Substitutions in a minibinder against 18S rRNA (guanine-N(7))-methyltransferase

The target is a eukaryotic 18S rRNA (guanine-N(7))-methyltransferase.

Target sequence: MASRSRRPEHSGPPELFYDQNEARKYVRNSRMIDIQTKMTERALELLCLPEGQPSYLLDIGCGSGLSGDYISEEGHYWVGIDISPAMLDAALDRDTEGDLLLGDMGQGVPFRPGSFDGCISISAVQWLCNANKKSDVPARRLYCFFSSLYSALVRGARAVLQLYPENSEQLELITTQATRAGFTGGVVVDFPNSAKAKKFYLCLFSGPSTSLPKGLTESQDADQASESMFTSERAPHKKARRDLVKKSREWVLEKKERRRRQGKEVRPDTQYTGRKRKPRF

Starting binder sequence: DDDDDDDDDDEEMEELKEELEPIIRAYYASESHEARKELLKKLRKAMKGRFDKKQQRRLLRFALIMVDPDSAISAVDYAMDQYKKKKRR

In silico complex, binder last:
Amino acid sequence: MASRSRRPEHSGPPELFYDQNEARKYVRNSRMIDIQTKMTERALELLCLPEGQPSYLLDIGCGSGLSGDYISEEGHYWVGIDISPAMLDAALDRDTEGDLLLGDMGQGVPFRPGSFDGCISISAVQWLCNANKKSDVPARRLYCFFSSLYSALVRGARAVLQLYPENSEQLELITTQATRAGFTGGVVVDFPNSAKAKKFYLCLFSGPSTSLPKGLTESQDADQASESMFTSERAPHKKARRDLVKKSREWVLEKKERRRRQGKEVRPDTQYTGRKRKPRF
Amino acid sequence: DDDDDDDDDDEEMEELKEELEPIIRAYYASESHEARKELLKKLRKAMKGRFDKKQQRRLLRFALIMVDPDSAISAVDYAMDQYKKKKRR
Repeated sequence: MASRSRRPEHSGPPELFYDQNEARKYVRNSRMIDIQTKMTERALELLCLPEGQPSYLLDIGCGSGLSGDYISEEGHYWVGIDISPAMLDAALDRDTEGDLLLGDMGQGVPFRPGSFDGCISISAVQWLCNANKKSDVPARRLYCFFSSLYSALVRGARAVLQLYPENSEQLELITTQATRAGFTGGVVVDFPNSAKAKKFYLCLFSGPSTSLPKGLTESQDADQASESMFTSERAPHKKARRDLVKKSREWVLEKKERRRRQGKEVRPDTQYTGRKRKPRF
Repeated sequence: DDDDDDDDDDEEMEELKEELEPIIRAYYASESHEARKELLKKLRKAMKGRFDKKQQRRLLRFALIMVDPDSAISAVDYAMDQYKKKKRR
């Protein structure tokens, strides 16, 4: 029967082709996950964390949380920072264990001094070397990142930053700014004779401060900055969190009164009704 | 009516953000363990019934780990917006 012959051919070629395409996509995704996991495993090894106790780690450029998944499986806690809202949305959808922060590391990481036992970054820091805007000065952004990271790490902690340098100048730029911020350390190259397998790890050590004038100022400024933070604005704007065309306080109060007159349910007015906070970031 | 309901949800979230801000600022200004303990209770109370326990724990950690209250408020606001966005999906 012609219909039987067409059935196997219809089911076979299209379904087989679709299945093969899904298998190829699945293998590529699995290979990328495996690579990310192996780099995270290696980075965690290079951190030399104390055995037998959980550590609190910062994950720079955490993406959708793949590196964080490994960190959690190893019994550690982590905070991830990433500039991409889409990647962080994906991490939330995957219900990752880490705390997720939207932020631009090139403006510095906004954490209290001595908050983290270590830092991991997988394939993220080289992006700070791009001058996408005229105001983007890679050396300044790298310094902001490294100086704030230095502060956020406990004394004696390590940071391990896996990166894909484009050339020796880019790697030198990165290491120069890390040294300028107070880090010591070096570069570990795994599989140096394989262009395909070669991986670069920048290993940084947070030692005793040698920037005494800045350290004292930063310590005093941190204490005074806590006092100054009561009076100063740090965030530029919070446009991503709210509509800047938001209704005025008077408009909101009038709308609530209109709804009350219509007999609709509204929350009672408070001192916060219709108030907008100044944008941050 | 759908427009009004969306506006009411946005108003309630913005009111919660405004309610949390002075509590967070007071926490960062406080030097007393007892005052901080009471402020943490206020934070938990304000979030009760609004978020699941995992979300509440994350919000509380953001309120406490940042370098200054502005950063803490910004992180809490972002997380609340993300939880609202996910709920509406």

All structures and outcomes described here are computational predictions rather than measurements.

The first candidate makes the binder substitutions M66F and S74A. The loop residue M66 rests against target L101, P110 and F111, while S74 in helix 4 grazes target R280. If both were made, binding would be expected to weaken, so the starting design remains the current lead. No reliable binding arrangement emerges; a rigid ring may fit less well than flexible methionine.

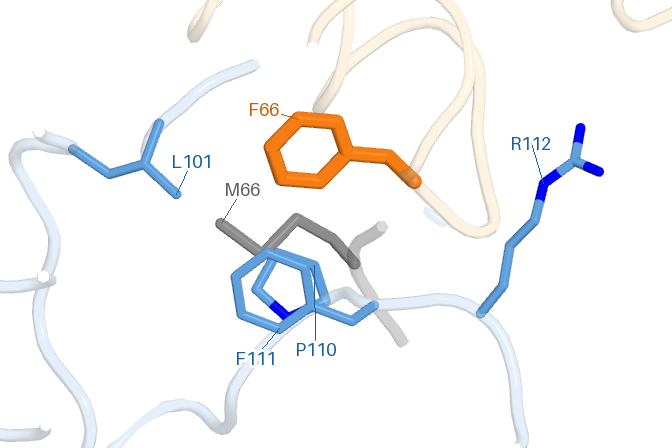
M66F near target L101, P110 and F111, with the old side chain gray, the new one orange and target residues blue. Here and below, any dashes link polar atoms that lie close in one sampled model; some don't hold up in repeat predictions, and the text doesn't count them.

E14R alters a helix 1 position with no regular target partner, and K85L replaces a helix 4 lysine salt-bridged to target D89. As a result, predicted affinity falls sharply. The new contacts are uncertain, but leucine cannot pair with a carboxylate, which may contribute.

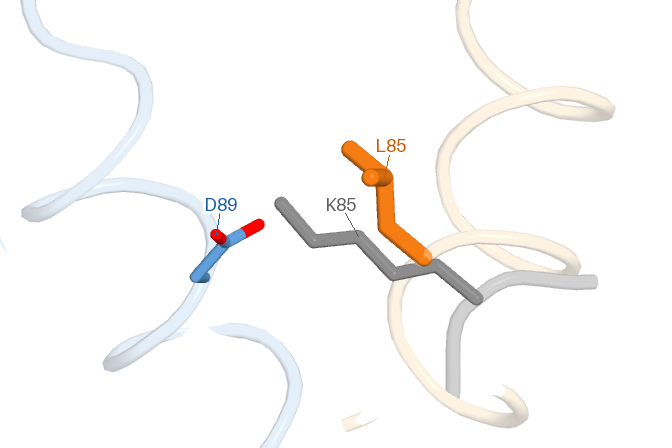
K85L beside target D89, with the variant overlaid on the earlier pose.

R58I is paired with S74Q. In helix 3, R58 forms a salt bridge with target D99 and hydrogen bonds to the backbone of target T96 and G98; S74 only skims the target. This pair weakens modelled affinity. The binder cannot be placed reliably, perhaps because isoleucine offers none of arginine's polar interactions.

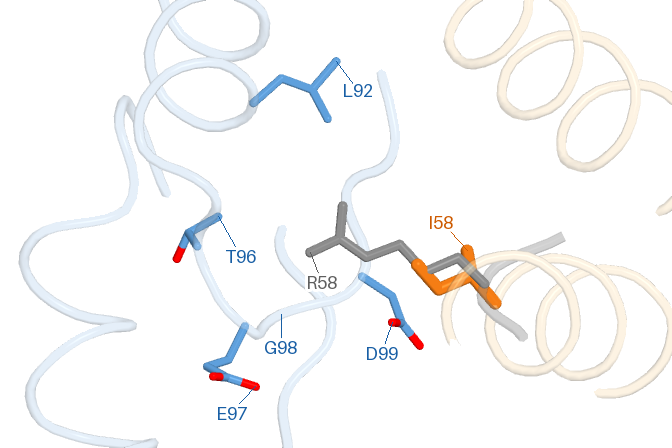
R58I near target T96, G98 and D99.

F62S changes a helix 3 ring lying against target D99, L100 and L101, while D77Y changes a helix 4 carboxylate paired with target R277. This candidate's predicted affinity appears far lower than the current lead's. Its geometry is unresolved, and lost nonpolar packing, lost charge pairing or both could be responsible.

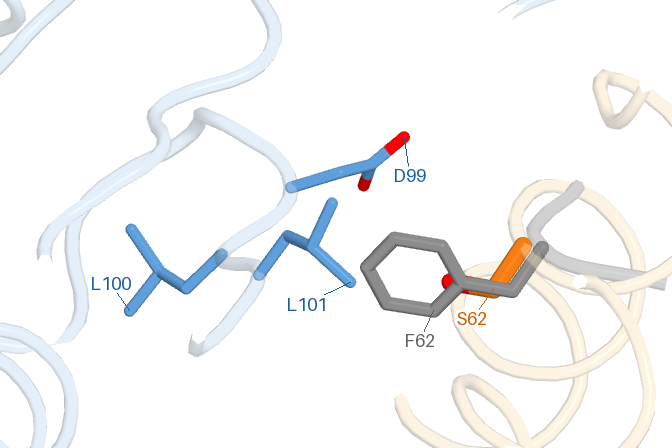
F62S near target D99, L100 and L101, overlaid on the earlier pose.

R58F and D77F put phenylalanines in place of the binder's salt-bridge partners for target D99 and R277. Were they made, binding is predicted to suffer greatly. No dependable complex is obtained, but neither ring can supply the original charge, a plausible cost.

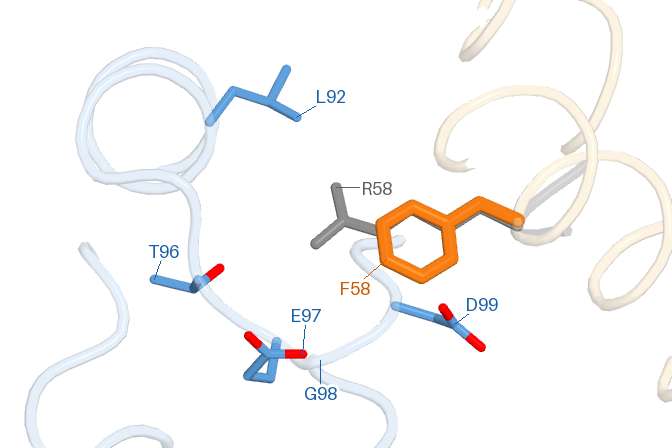
R58F near target T96, G98 and D99, overlaid on the earlier pose.

R50Y replaces a loop arginine near the similarly charged target R267, and K54R replaces a helix 3 lysine that brushes target D95, T96 and E97. With these substitutions, computed affinity decreases. The binder shifts: its R54 pairs with target D95, its R61 meets target Y56, and its Y50 finds no lasting partner. These apparently helpful changes do not explain the decline.

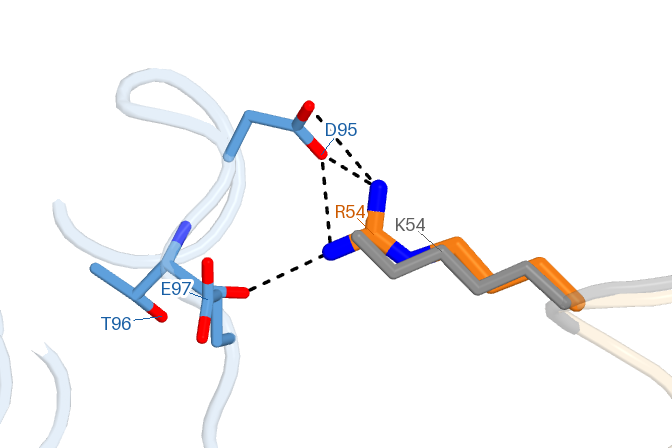
K54R near target D95, T96 and E97, with the old binder overlaid on the new pose.

R61H comes with P69I. R61 in helix 3 forms another salt bridge to target D99, whereas P69 in helix 4 has no consistent contact. The combination lowers predicted affinity. Its contacts cannot be assigned, though the shorter, mostly neutral histidine is probably a poorer partner for aspartate.

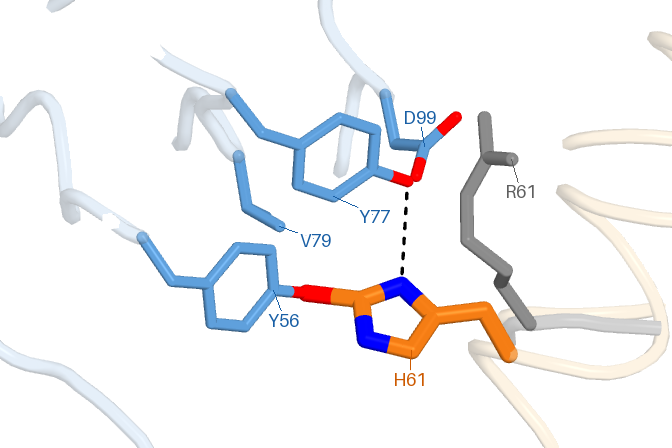
R61H near target Y56 and D99.

D7E in helix 1 and D52P in a loop both alter residues without persistent target contacts. The modelled affinity of this candidate is much higher, and it becomes the current lead, carrying both substitutions forward. Neither new residue engages the target steadily, yet the binder sits differently. Proline may restrict the loop to a favorable shape, but direct contacts do not explain the gain, and neither substitution can be credited alone.

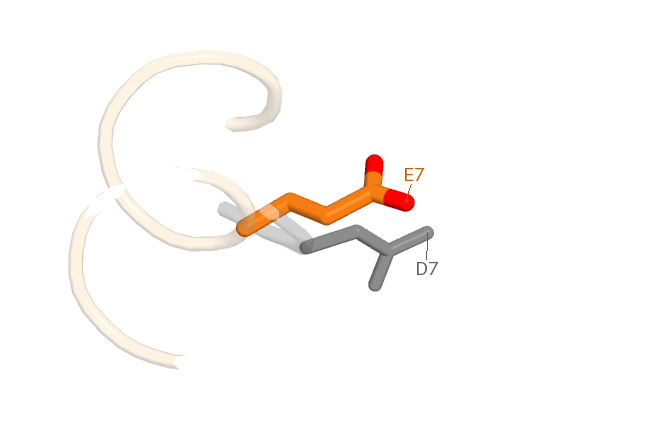
D7E, with the old binder overlaid on the new pose and no target residue close enough to draw.

Y28P in helix 1 and A75S in helix 4 change residues that lightly touch target R112 and L101, respectively. If they were introduced, predicted binding would be severely compromised. Binder S75 keeps its slight contact and P28 has no steady one. The binder moves, losing the salt bridge from its K54 to target E97 and the packing of its V67 against target F111. Proline may distort helix 1 and so disturb distant contacts.

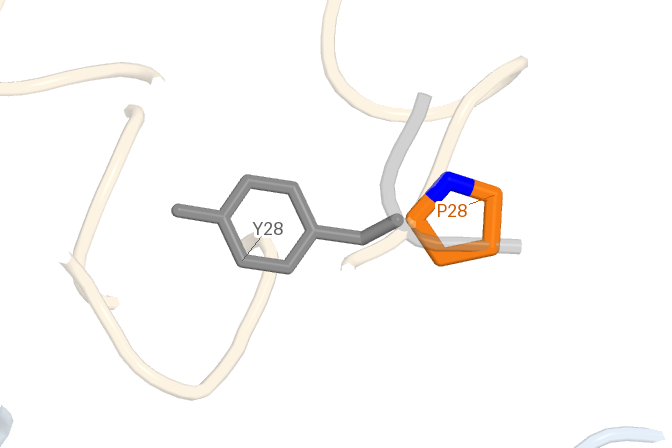
Y28P, with the old binder overlaid on the new pose and no target residue within drawing range.

L64Y replaces a helix 3 leucine that just reaches target R112, and K85Y replaces the lysine paired with target D89. In consequence, computed affinity drops steeply. Binder Y64 makes a backbone hydrogen bond with target R112, and Y85 lies against target D89, L92 and D93, hydrogen bonding to the last. However, the binder shifts, parting its I65 from target F116 and its V67 from target F111. The new contacts seemingly cannot repay the lost packing and salt bridge.

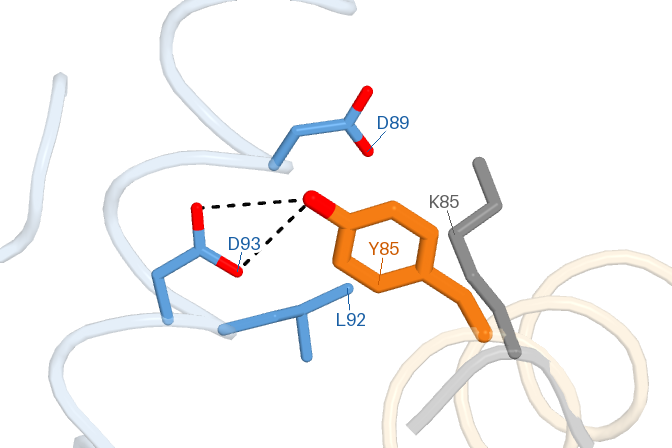
K85Y near target D89, L92 and D93, with the old binder overlaid on the new pose.

I65L and V67P are made together. I65 in helix 3 nestles among target Y56, F111, S115 and F116, and the loop residue V67 touches target P110 and F111. Their backbones hydrogen bond to those of target R112 and P110, respectively. These substitutions greatly weaken predicted affinity. The resulting arrangement is uncertain; proline lacks an amide hydrogen and could break the backbone pairing, while leucine's different branching may fit poorly.

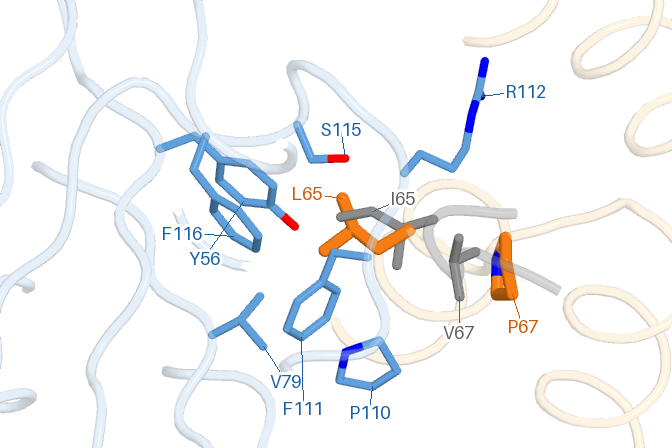
I65L and V67P near target Y56, P110, F111, R112 and F116.

M66K changes the methionine lying on target L101, P110 and F111, and Y78H changes a helix 4 tyrosine lying on target L88 and L102. Relative to the current lead, modelled affinity looks far lower. No clear binding mode is found. Placing a charge and a smaller polar ring against these nonpolar surfaces is probably costly.

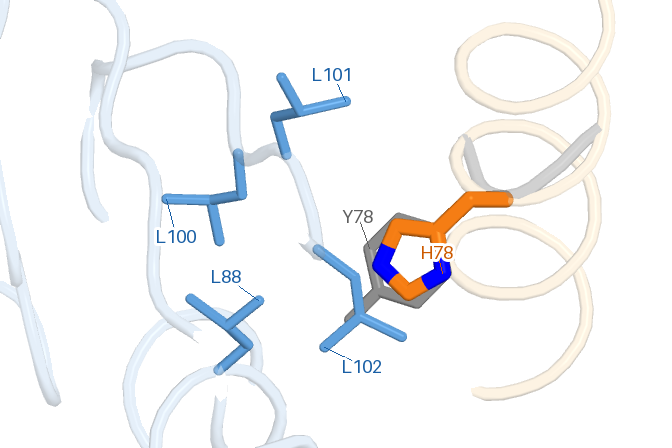
Y78H near target L88 and L102, overlaid on the earlier pose.

D2A alters a helix 1 residue with no stable contact, while Y78R replaces the same tyrosine against target L88 and L102. If both were made, binding would be expected to deteriorate greatly. The contacts remain undetermined, but charged arginine seems ill suited to a patch of leucines.

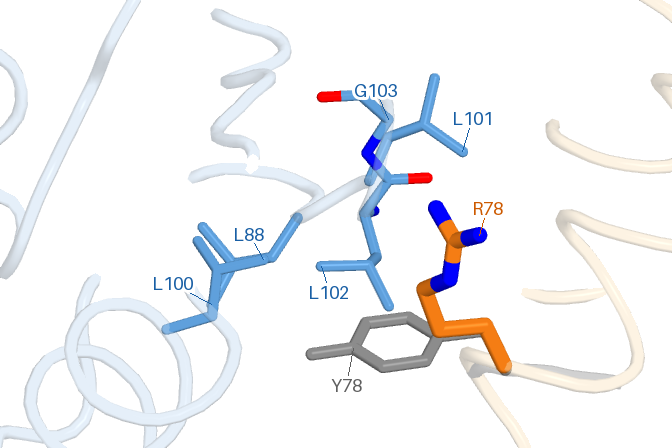
Y78R near target L88, L100, L101 and L102, overlaid on the earlier pose.

I65Y enlarges the residue seated among target Y56, F111, S115 and F116. It comes with K86Y in helix 4, where lysine touches target L92 and pairs with target D95. As a result, predicted affinity decreases sharply. Binder Y65 only grazes target F111, R112 and S115 and loses its backbone hydrogen bond, while Y86 keeps target L92 but not the salt bridge. Tyrosine may be too bulky at position 65, and the lost charge could add to the penalty.

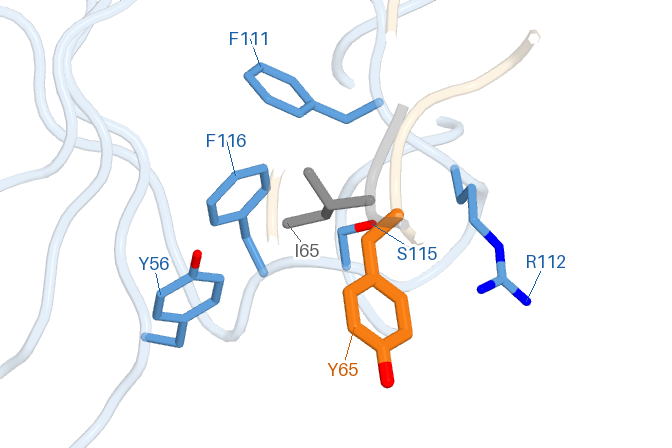
I65Y near target Y56, F111, R112, S115 and F116.

K37E reverses a helix 2 charge that has no regular target partner, and Q82L replaces a helix 4 glutamine resting on target L92. The pair improves computed affinity, and both substitutions join the current lead. Binder L82 touches target L100 as well as L92, E37 remains without a steady contact, and binder R89 is no longer near the like charge of target R24. Better nonpolar packing is a plausible cause, although Q82L is not tested alone.

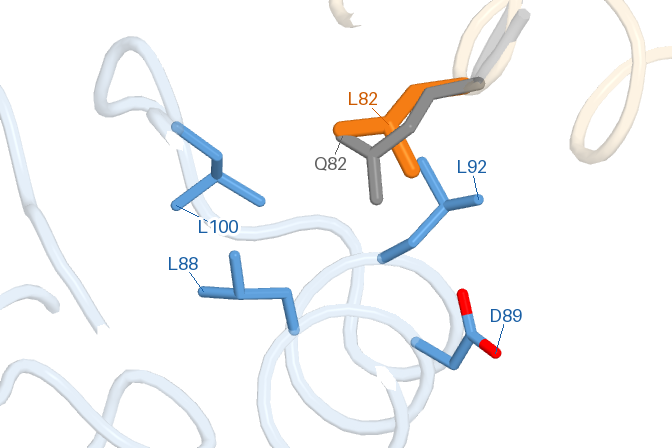
Q82L near target L92 and L100.

Y28H alters a residue that now has no sustained contact, and V67N replaces the valine on target P110 and F111. Predicted affinity seems about the same as that of the current lead, which is retained. The binder shifts so that its N67 touches target F111 and R112 and its S71 meets target P110. The backbone hydrogen bond to target P110 survives, suggesting that it matters more at position 67 than a nonpolar side chain does.

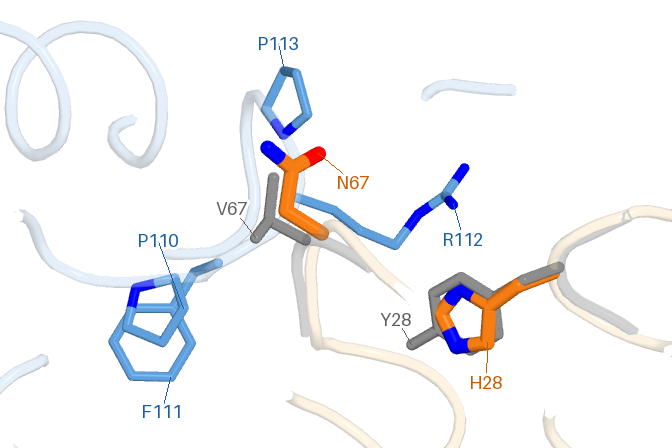
V67N and Y28H with target P110, F111 and R112, the old binder overlaid on the new pose.

M66L changes the methionine against target L101, P110 and F111, and Y78V changes the tyrosine that now spans target L88, L100, L101 and L102. Were both made, modelled binding would be much weaker. The complex is not predicted with confidence. Both replacements are nonpolar, so reach and shape probably matter at one or both positions.

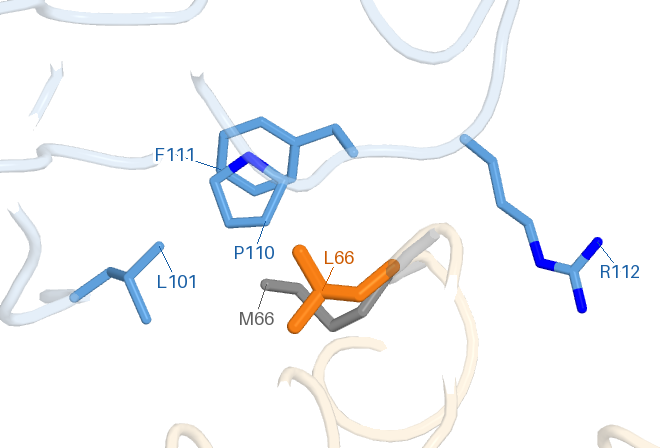
M66L near target L101, P110 and F111, overlaid on the earlier pose.

The best design overall carries D7E, K37E, D52P and Q82L. It is predicted to bind far better than the starting design, through a confidently modelled interface.

Final binder sequence: DDDDDDEDDDEEMEELKEELEPIIRAYYASESHEAREELLKKLRKAMKGRFPKKQQRRLLRFALIMVDPDSAISAVDYAMDLYKKKKRR

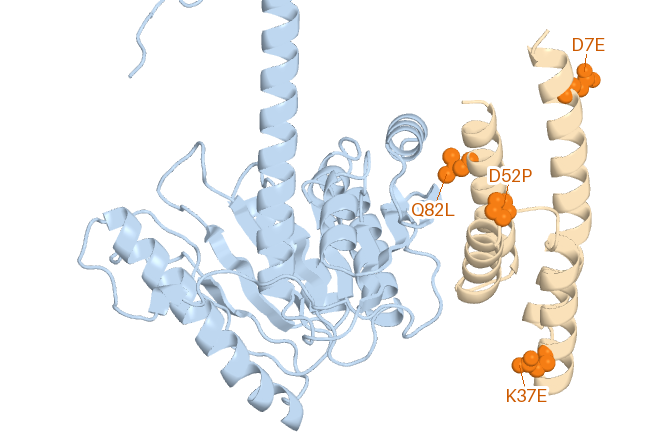
The final complex, with the target pale blue, the binder pale orange and side chains that differ from the start as orange spheres.

Against this target, the predictions favor a closely fitted nonpolar center. Binder F62 and a flexible M66 cover target L101, isoleucine at binder position 65 sits among target Y56, F111 and F116, and the large ring of Y78 joins L82 on the target's leucines. The backbones at binder positions 65 and 67 pair with target R112 and P110, and position 67 accepts valine or asparagine. Around this center, the predictions favor positive side chains: binder R58 and R61 for target D99, and binder K85, K86 and R89 for target D89, D95 and D93, respectively.

The predictions disfavor candidates that remove the charge at binder position 58, 61, 85 or 86, shrink F62, replace I65, M66 or Y78, or put proline at position 28 or 67. Because the substitutions all come in pairs, these preferences for individual positions remain inferences.